User: Which surface does this nanobody cover on its target, a polyhydroxyalkanoic acid system family protein from Candidatus Accumulibacter?

Target: MSEIIIRRRHDKSLAEARTAAEHMAGELQEEFGLDYAWDGNRMRFKRPGVTGELTLDEKEVSLSIRLGLLLFAVKPAIERAAHRYFDENFPV

Starting nanobody: QVQLVESGGGLVQAGDSLRLSCAASGRTFSRHAYGWFRQALGKEREFVAVISASGGKIYYTDSVKGRFTISRDNAKNTVYLQMNSLKPEDTAVYYCARILQELIGYLEGAEELAYWGQGTQVTVSS

Reply: The modelled site is mostly helical, mixing hydrophobic side chains with glutamates and arginines. Every structure and outcome here is computed, and none is measured. Numbering is sequential along each chain, not by an antibody scheme.

User: What does mutating the binder's leucine 113 to serine do?

Reply: The starting nanobody has no reliable pose, so this CDR3 residue has no known partners. The mutant ranks worse than the parent sequence, meaning the best design so far.

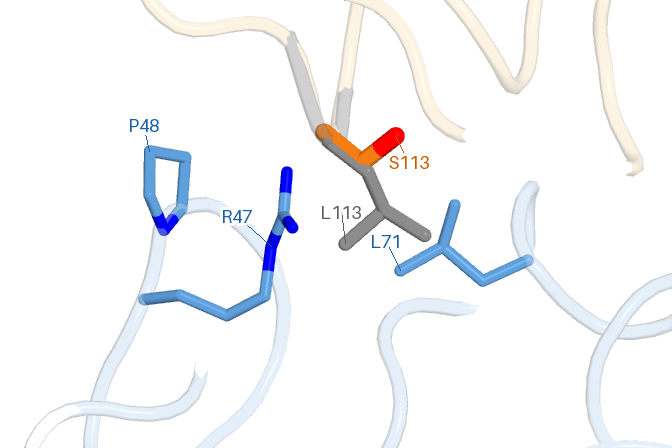
Leucine 113 to serine, overlaid near target Arg47 and Leu71, with the old side chain gray, the new orange and target residues blue. Each close-up shows one of several predicted models, with close polar atoms joined by dashes; the text goes by what most predictions agree on, which may be fewer bonds.

User: And arginine 31 to glutamate, leucine 100 to glutamate and glutamate 102 to leucine?

Reply: This rearrangement of charge across CDR1 and CDR3 ranks worse, with no dependable pose to explain why.

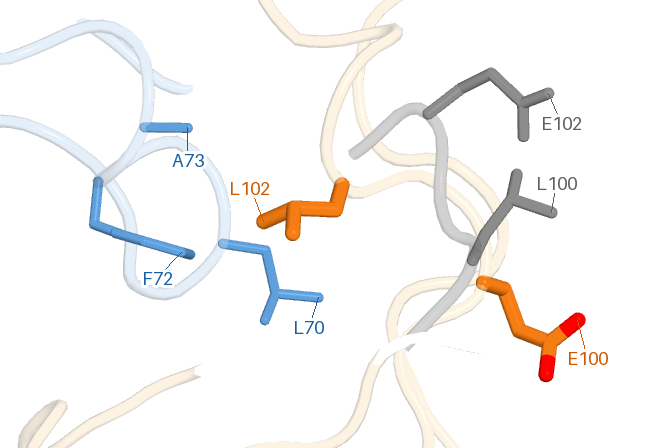
Leucine 100 to glutamate and glutamate 102 to leucine, overlaid near target Leu70, Phe72 and Ala73.

User: Arginine 31 to alanine, tyrosine 106 to leucine and glycine 109 to alanine?

Reply: Together these CDR1 and CDR3 mutations are predicted to diminish binding. The placement stays uncertain.

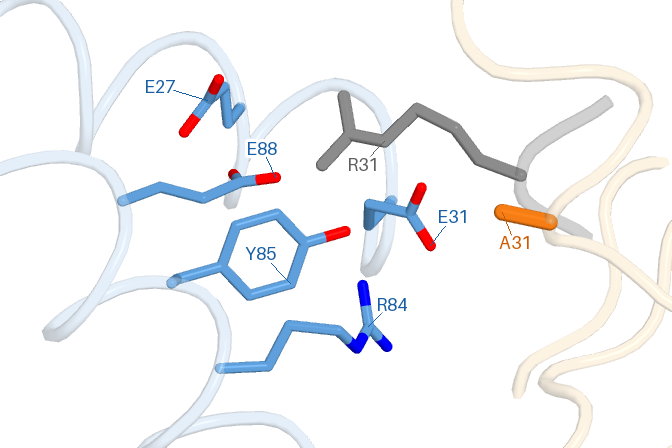
Arginine 31 to alanine near target Glu27, Glu31 and Glu88.

User: Leucine 107 to aspartate?

Reply: Adding this negative charge to CDR3 ranks worse, again without interpretable contacts.

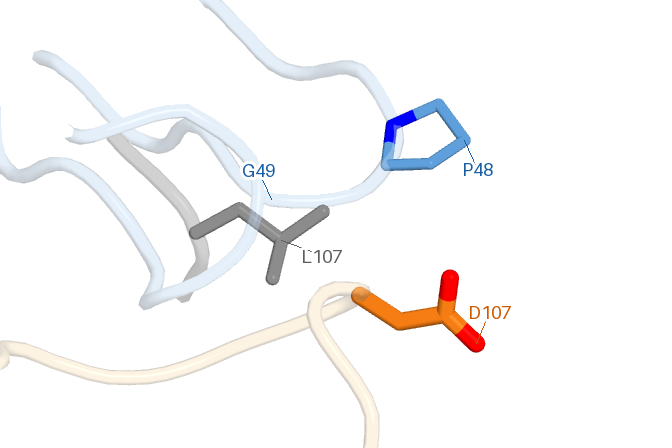
Leucine 107 to aspartate, overlaid near target Pro48 and Gly49.

User: Leucine 100 to tyrosine?

Reply: The larger, aromatic side chain ranks worse, and no clear pose emerges.

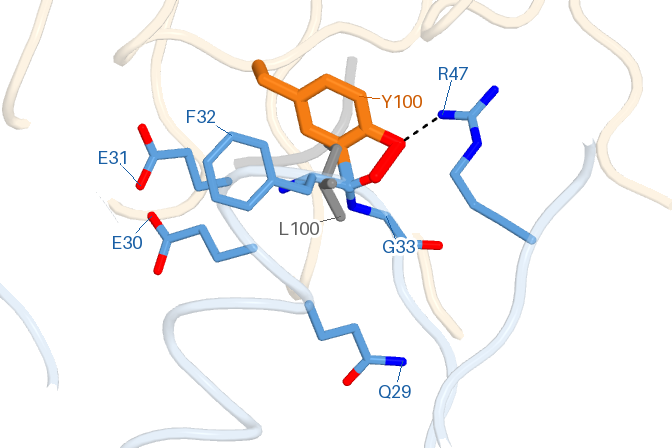
Leucine 100 to tyrosine, overlaid near target Glu31, Phe32 and Arg47.

User: Glutamate 111 to alanine?

Reply: With this CDR3 charge removed, the modelled interface improves greatly, and the mutant becomes the parent sequence. A credible pose appears, although Ala111 makes no lasting target contact. The glutamate may have repelled the target's acidic residues or favored another loop shape.

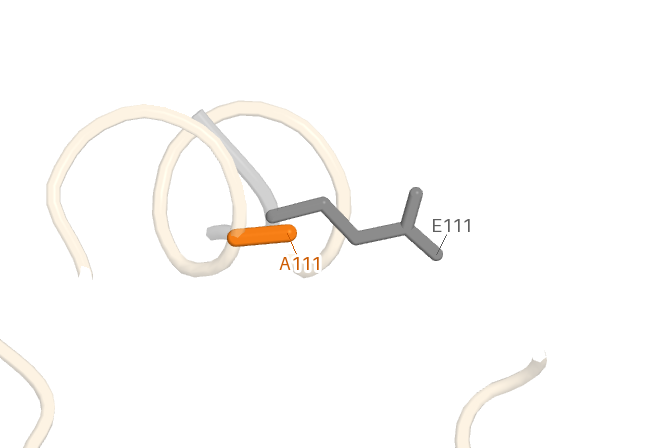
Glutamate 111 to alanine, with no target residue close enough to draw.

User: Threonine 28 to glycine, arginine 98 to tyrosine and glutamate 112 to aspartate?

Reply: In CDR1, Thr28 hydrogen-bonds to target Glu31. In CDR3, Arg98 bonds to that residue's backbone and rests against target Phe32, while Glu112 touches target Leu70 and Leu71 and bonds through its backbone to target Arg47.

The ranking is essentially unchanged, so the parent sequence stays. Tyr98 and Asp112 preserve their hydrogen bonds, but Gly28 only grazes the target. New contacts, including binder Leu100 against target Tyr85, may offset the losses.

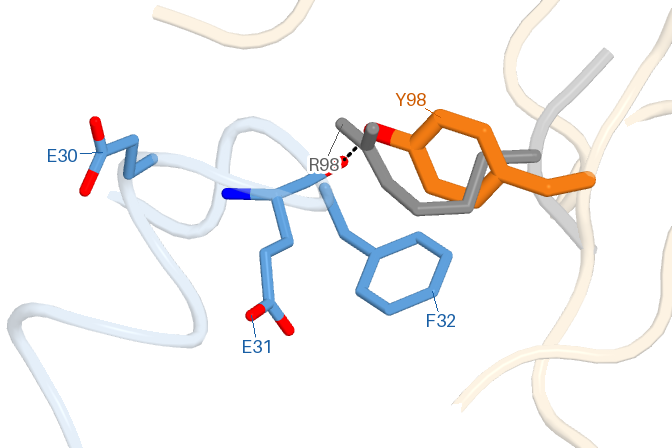
Arginine 98 to tyrosine near target Glu30, Glu31 and Phe32.

User: Arginine 98 to tyrosine, glutamate 112 to lysine and leucine 113 to methionine?

Reply: The first two start with the contacts just described. Leu113 lies against target Arg47, Leu71 and Ile78, its backbone bonding to that arginine. The mutant ranks worse. Positions 112 and 113 both lose their bonds to target Arg47, a plausible cause, though no single mutation can be blamed.

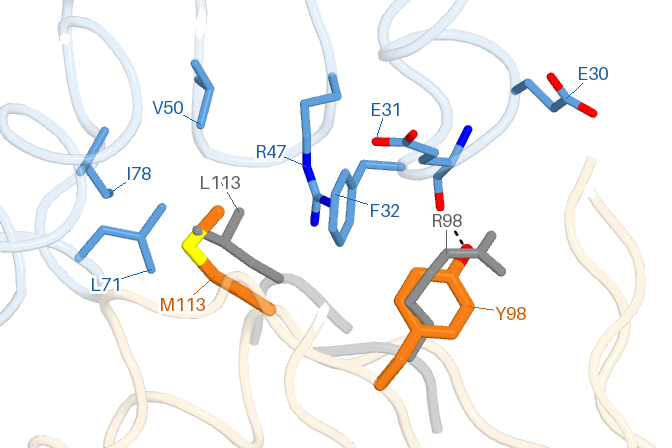
Leucine 113 to methionine and arginine 98 to tyrosine near target Phe32, Arg47, Leu71 and Ile78.

User: Leucine 100 to valine?

Reply: Leu100 nestles against target Phe32 and Ala81. The modelled interface deteriorates sharply, leaving no reliable pose. The shorter valine probably cannot span this hydrophobic patch.

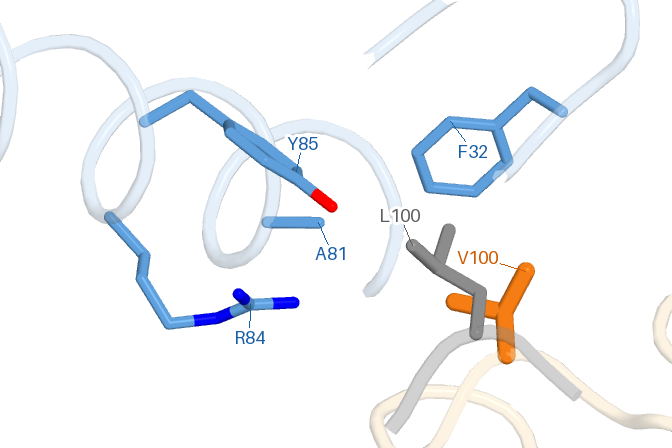
Leucine 100 to valine near target Phe32, Ala81 and Tyr85.

User: Glutamate 102 to serine?

Reply: Glu102 lies along target Ala77, Arg80 and Ala81 and forms a salt bridge with target Arg84. Serine ranks far worse, and the pose becomes uncertain, likely because both charge and reach are lost.

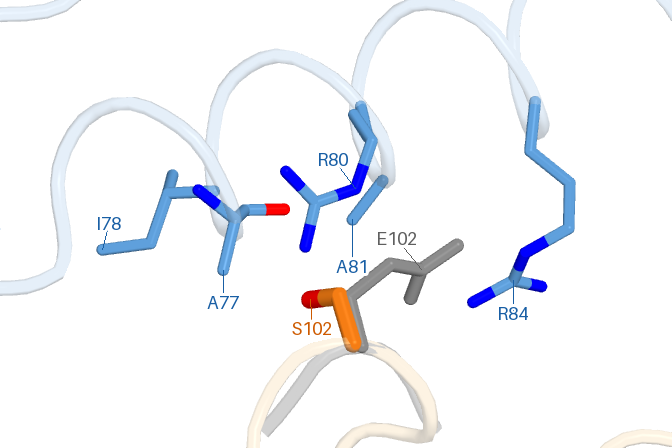
Glutamate 102 to serine, overlaid on the earlier pose near target Arg80 and Arg84.

User: Glutamate 112 to proline?

Reply: Glu112 contacts target Arg47, Leu70 and Leu71. Proline is predicted to diminish binding greatly. It keeps the bond to target Arg47 and the Leu71 contact, but loses target Leu70, and binder Leu113 loses its backbone bond. The rigid ring may shift the loop in this sequence context.

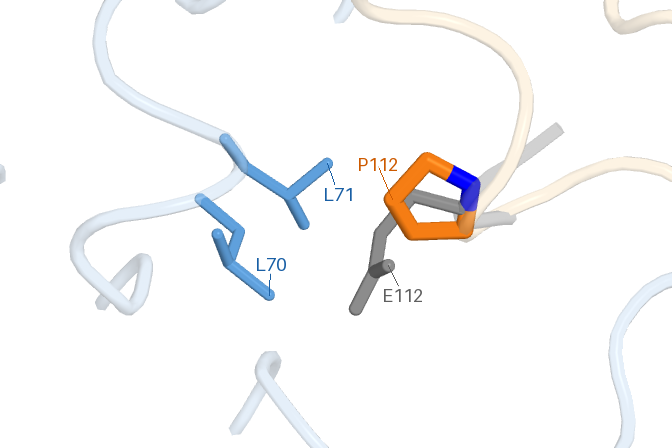
Glutamate 112 to proline near target Leu70 and Leu71.

User: Leucine 100 to valine, tyrosine 106 to tryptophan and leucine 113 to valine?

Reply: Tyr106 covers target Val74 and Ala77, while the leucines meet target Phe32 and Leu71, among others. The mutant ranks far worse and has no dependable pose. Valine 100 alone does that too, so the other mutations cannot be judged.

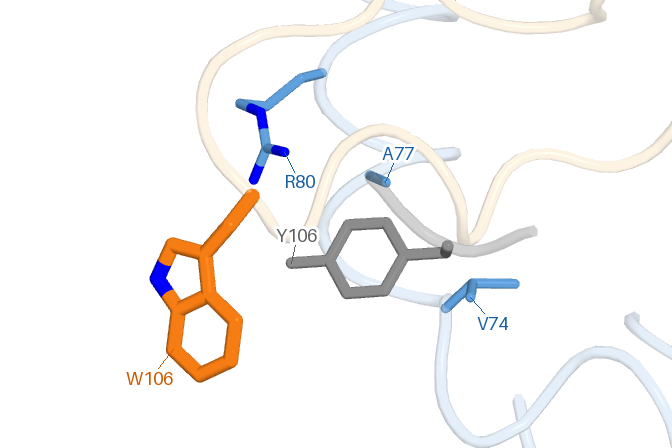
Tyrosine 106 to tryptophan, overlaid on the earlier pose near target Val74, Ala77 and Arg80.

User: Histidine 32 to tyrosine, glutamine 101 to glutamate and leucine 107 to tyrosine?

Reply: His32, in CDR1, hydrogen-bonds to target Glu31 and touches target Phe32. In CDR3, Gln101 just brushes target Arg84, and Leu107 has no consistent partner. The modelled interface deteriorates severely. No trustworthy pose remains to show which mutation is responsible.

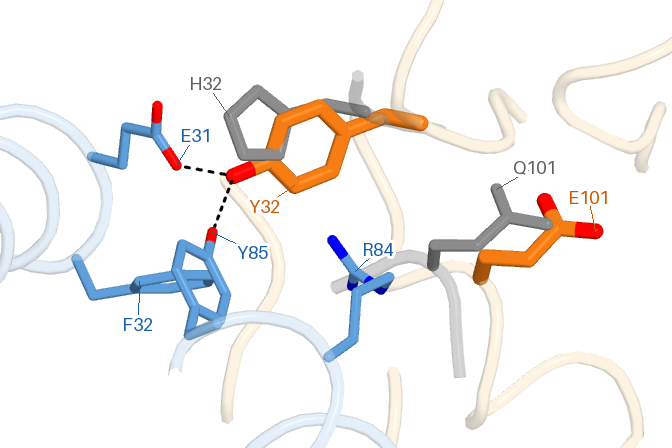
Histidine 32 to tyrosine and glutamine 101 to glutamate near target Glu31, Phe32 and Arg84.

User: Histidine 32 to serine?

Reply: This removes the ring touching target Glu31 and Phe32. The mutant ranks better and becomes the parent sequence. Ser32 has no persistent target partner, so contacts do not explain the gain. A small side chain may leave its neighbors more room.

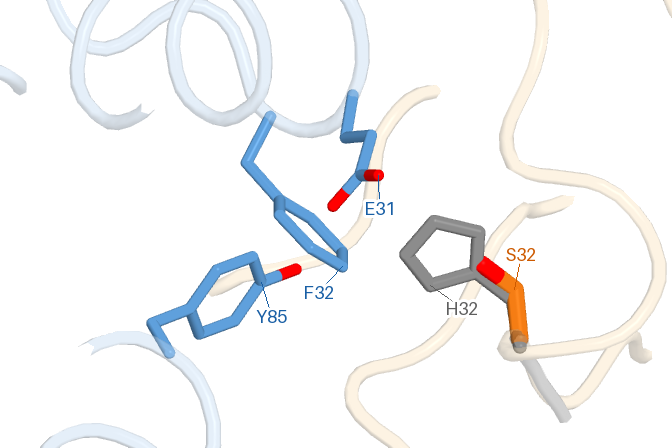
Histidine 32 to serine near target Glu31, Phe32 and Tyr85.

User: Alanine 114 to tyrosine?

Reply: Ala114, in CDR3, only skims target Arg47. The mutation is predicted to diminish binding. Tyr114 finds no regular partner, and binder Arg98 loses target Glu31 and Phe32. That loss may outweigh new hydrogen bonds from binder Arg27 and Thr28 to target Glu30.

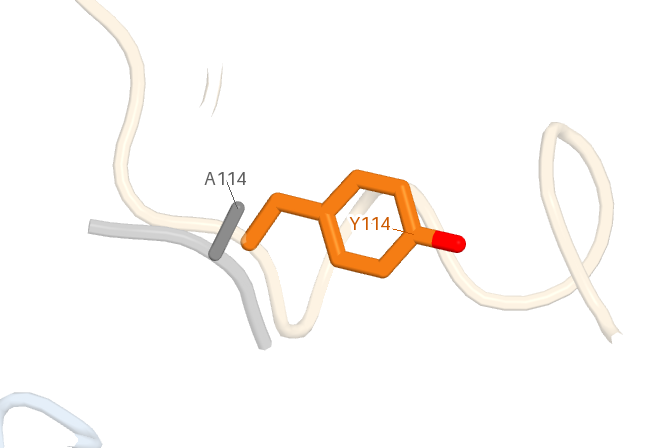
Alanine 114 to tyrosine, with no target residue close enough to draw.

User: Threonine 28 to asparagine?

Reply: Thr28 touches and hydrogen-bonds to target Glu31. The mutant ranks about the same and is not kept. Asn28 bonds to target Glu27 and Glu31, perhaps an even trade of packing for a polar contact.

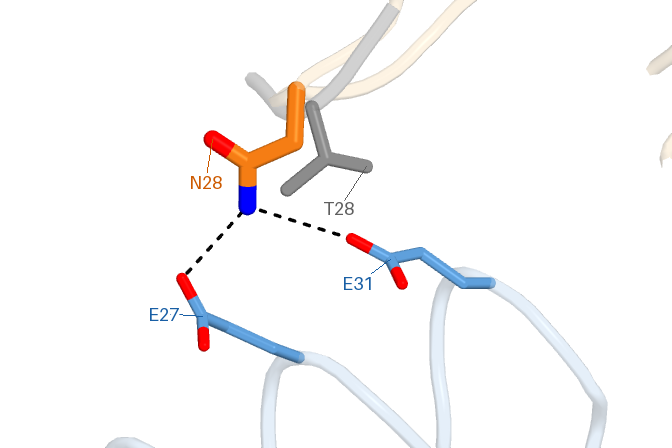
Threonine 28 to asparagine near target Glu27 and Glu31.

User: Glutamate 102 to tyrosine?

Reply: Glu102 still pairs with target Arg84. Tyrosine ranks far worse, with no convincing pose. Since small and large neutral replacements both fare poorly, the negative charge probably matters.

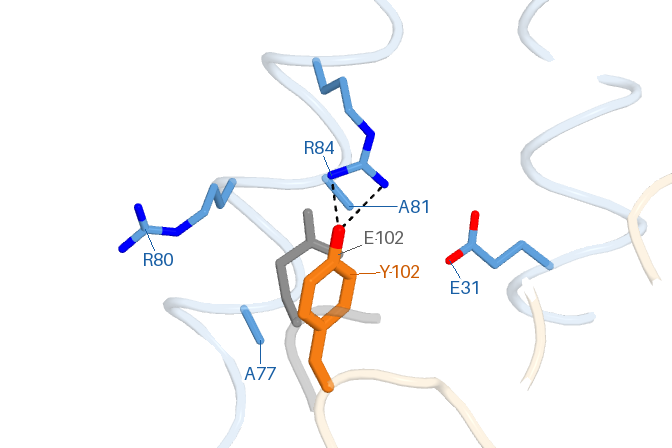
Glutamate 102 to tyrosine near target Ala77, Arg80 and Arg84.

User: Glutamate 112 to proline, alanine 114 to tyrosine and tyrosine 115 to histidine?

Reply: Glu112 meets target Arg47, Leu70 and Leu71, and Ala114 grazes that arginine. Tyr115, also in CDR3, rests on target Glu31 and Phe32. The combination is predicted to boost binding and is carried forward.

Pro112 keeps the backbone bond to target Arg47, Tyr114 scarcely reaches it, and His115 has no stable contact. Binder Arg27 and Thr28 gain bonds to target Glu30, but tyrosine 114 alone also produces those, so they cannot fully explain the gain. The proline and tyrosine each rank worse singly, suggesting that their effects depend on each other, on His115 or, for proline, on Ser32.

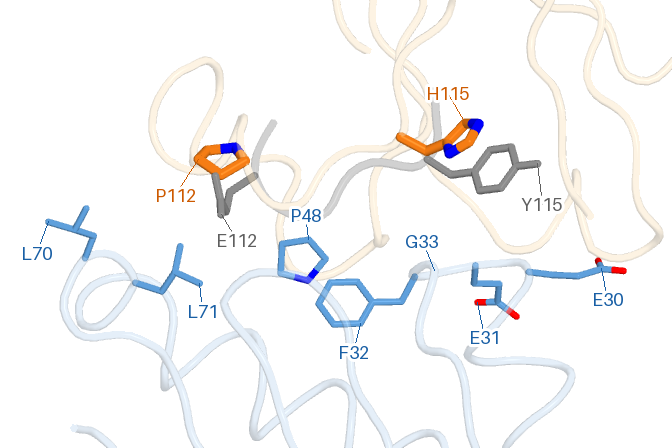
Glutamate 112 to proline and tyrosine 115 to histidine near target Glu30, Glu31, Phe32 and Leu71.

User: Which design ranks best overall?

Reply: That mutant, which carries Ser32, Ala111, Pro112, Tyr114 and His115. It ranks far better than the start, with moderate confidence in its predicted interface.

Final nanobody: QVQLVESGGGLVQAGDSLRLSCAASGRTFSRSAYGWFRQALGKEREFVAVISASGGKIYYTDSVKGRFTISRDNAKNTVYLQMNSLKPEDTAVYYCARILQELIGYLEGAAPLYHWGQGTQVTVSS

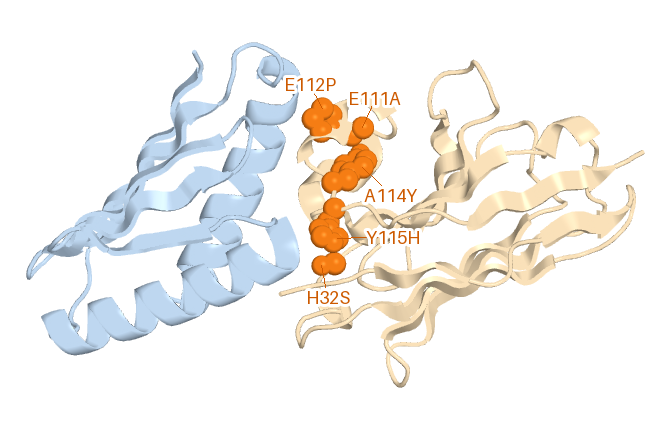
The final complex, with the target pale blue, the binder pale orange and side chains that differ from the start as orange spheres.

User: What does this target want from a binder?

Reply: The predictions favor a hydrophobic CDR3 face: Leu100 on target Phe32 and Ala81, Leu103 on target Val74 and Ile78, Tyr106 on target Val74 and Ala77, and Leu113 on target Phe32 and Leu71. Complementary charges flank it, with binder Glu102 meeting target Arg84, and binder Arg31 meeting target Glu27, Glu31 and Glu88. The binder's backbone bonds to target Glu30 from positions 27 and 28, and to target Arg47 from 112 and 113.

They also favor small, uncharged side chains at binder positions 32 and 111, and tolerate some variety at 28. They disfavor shortening Leu100 to valine, neutralizing Glu102, and introducing Pro112 or Tyr114 alone.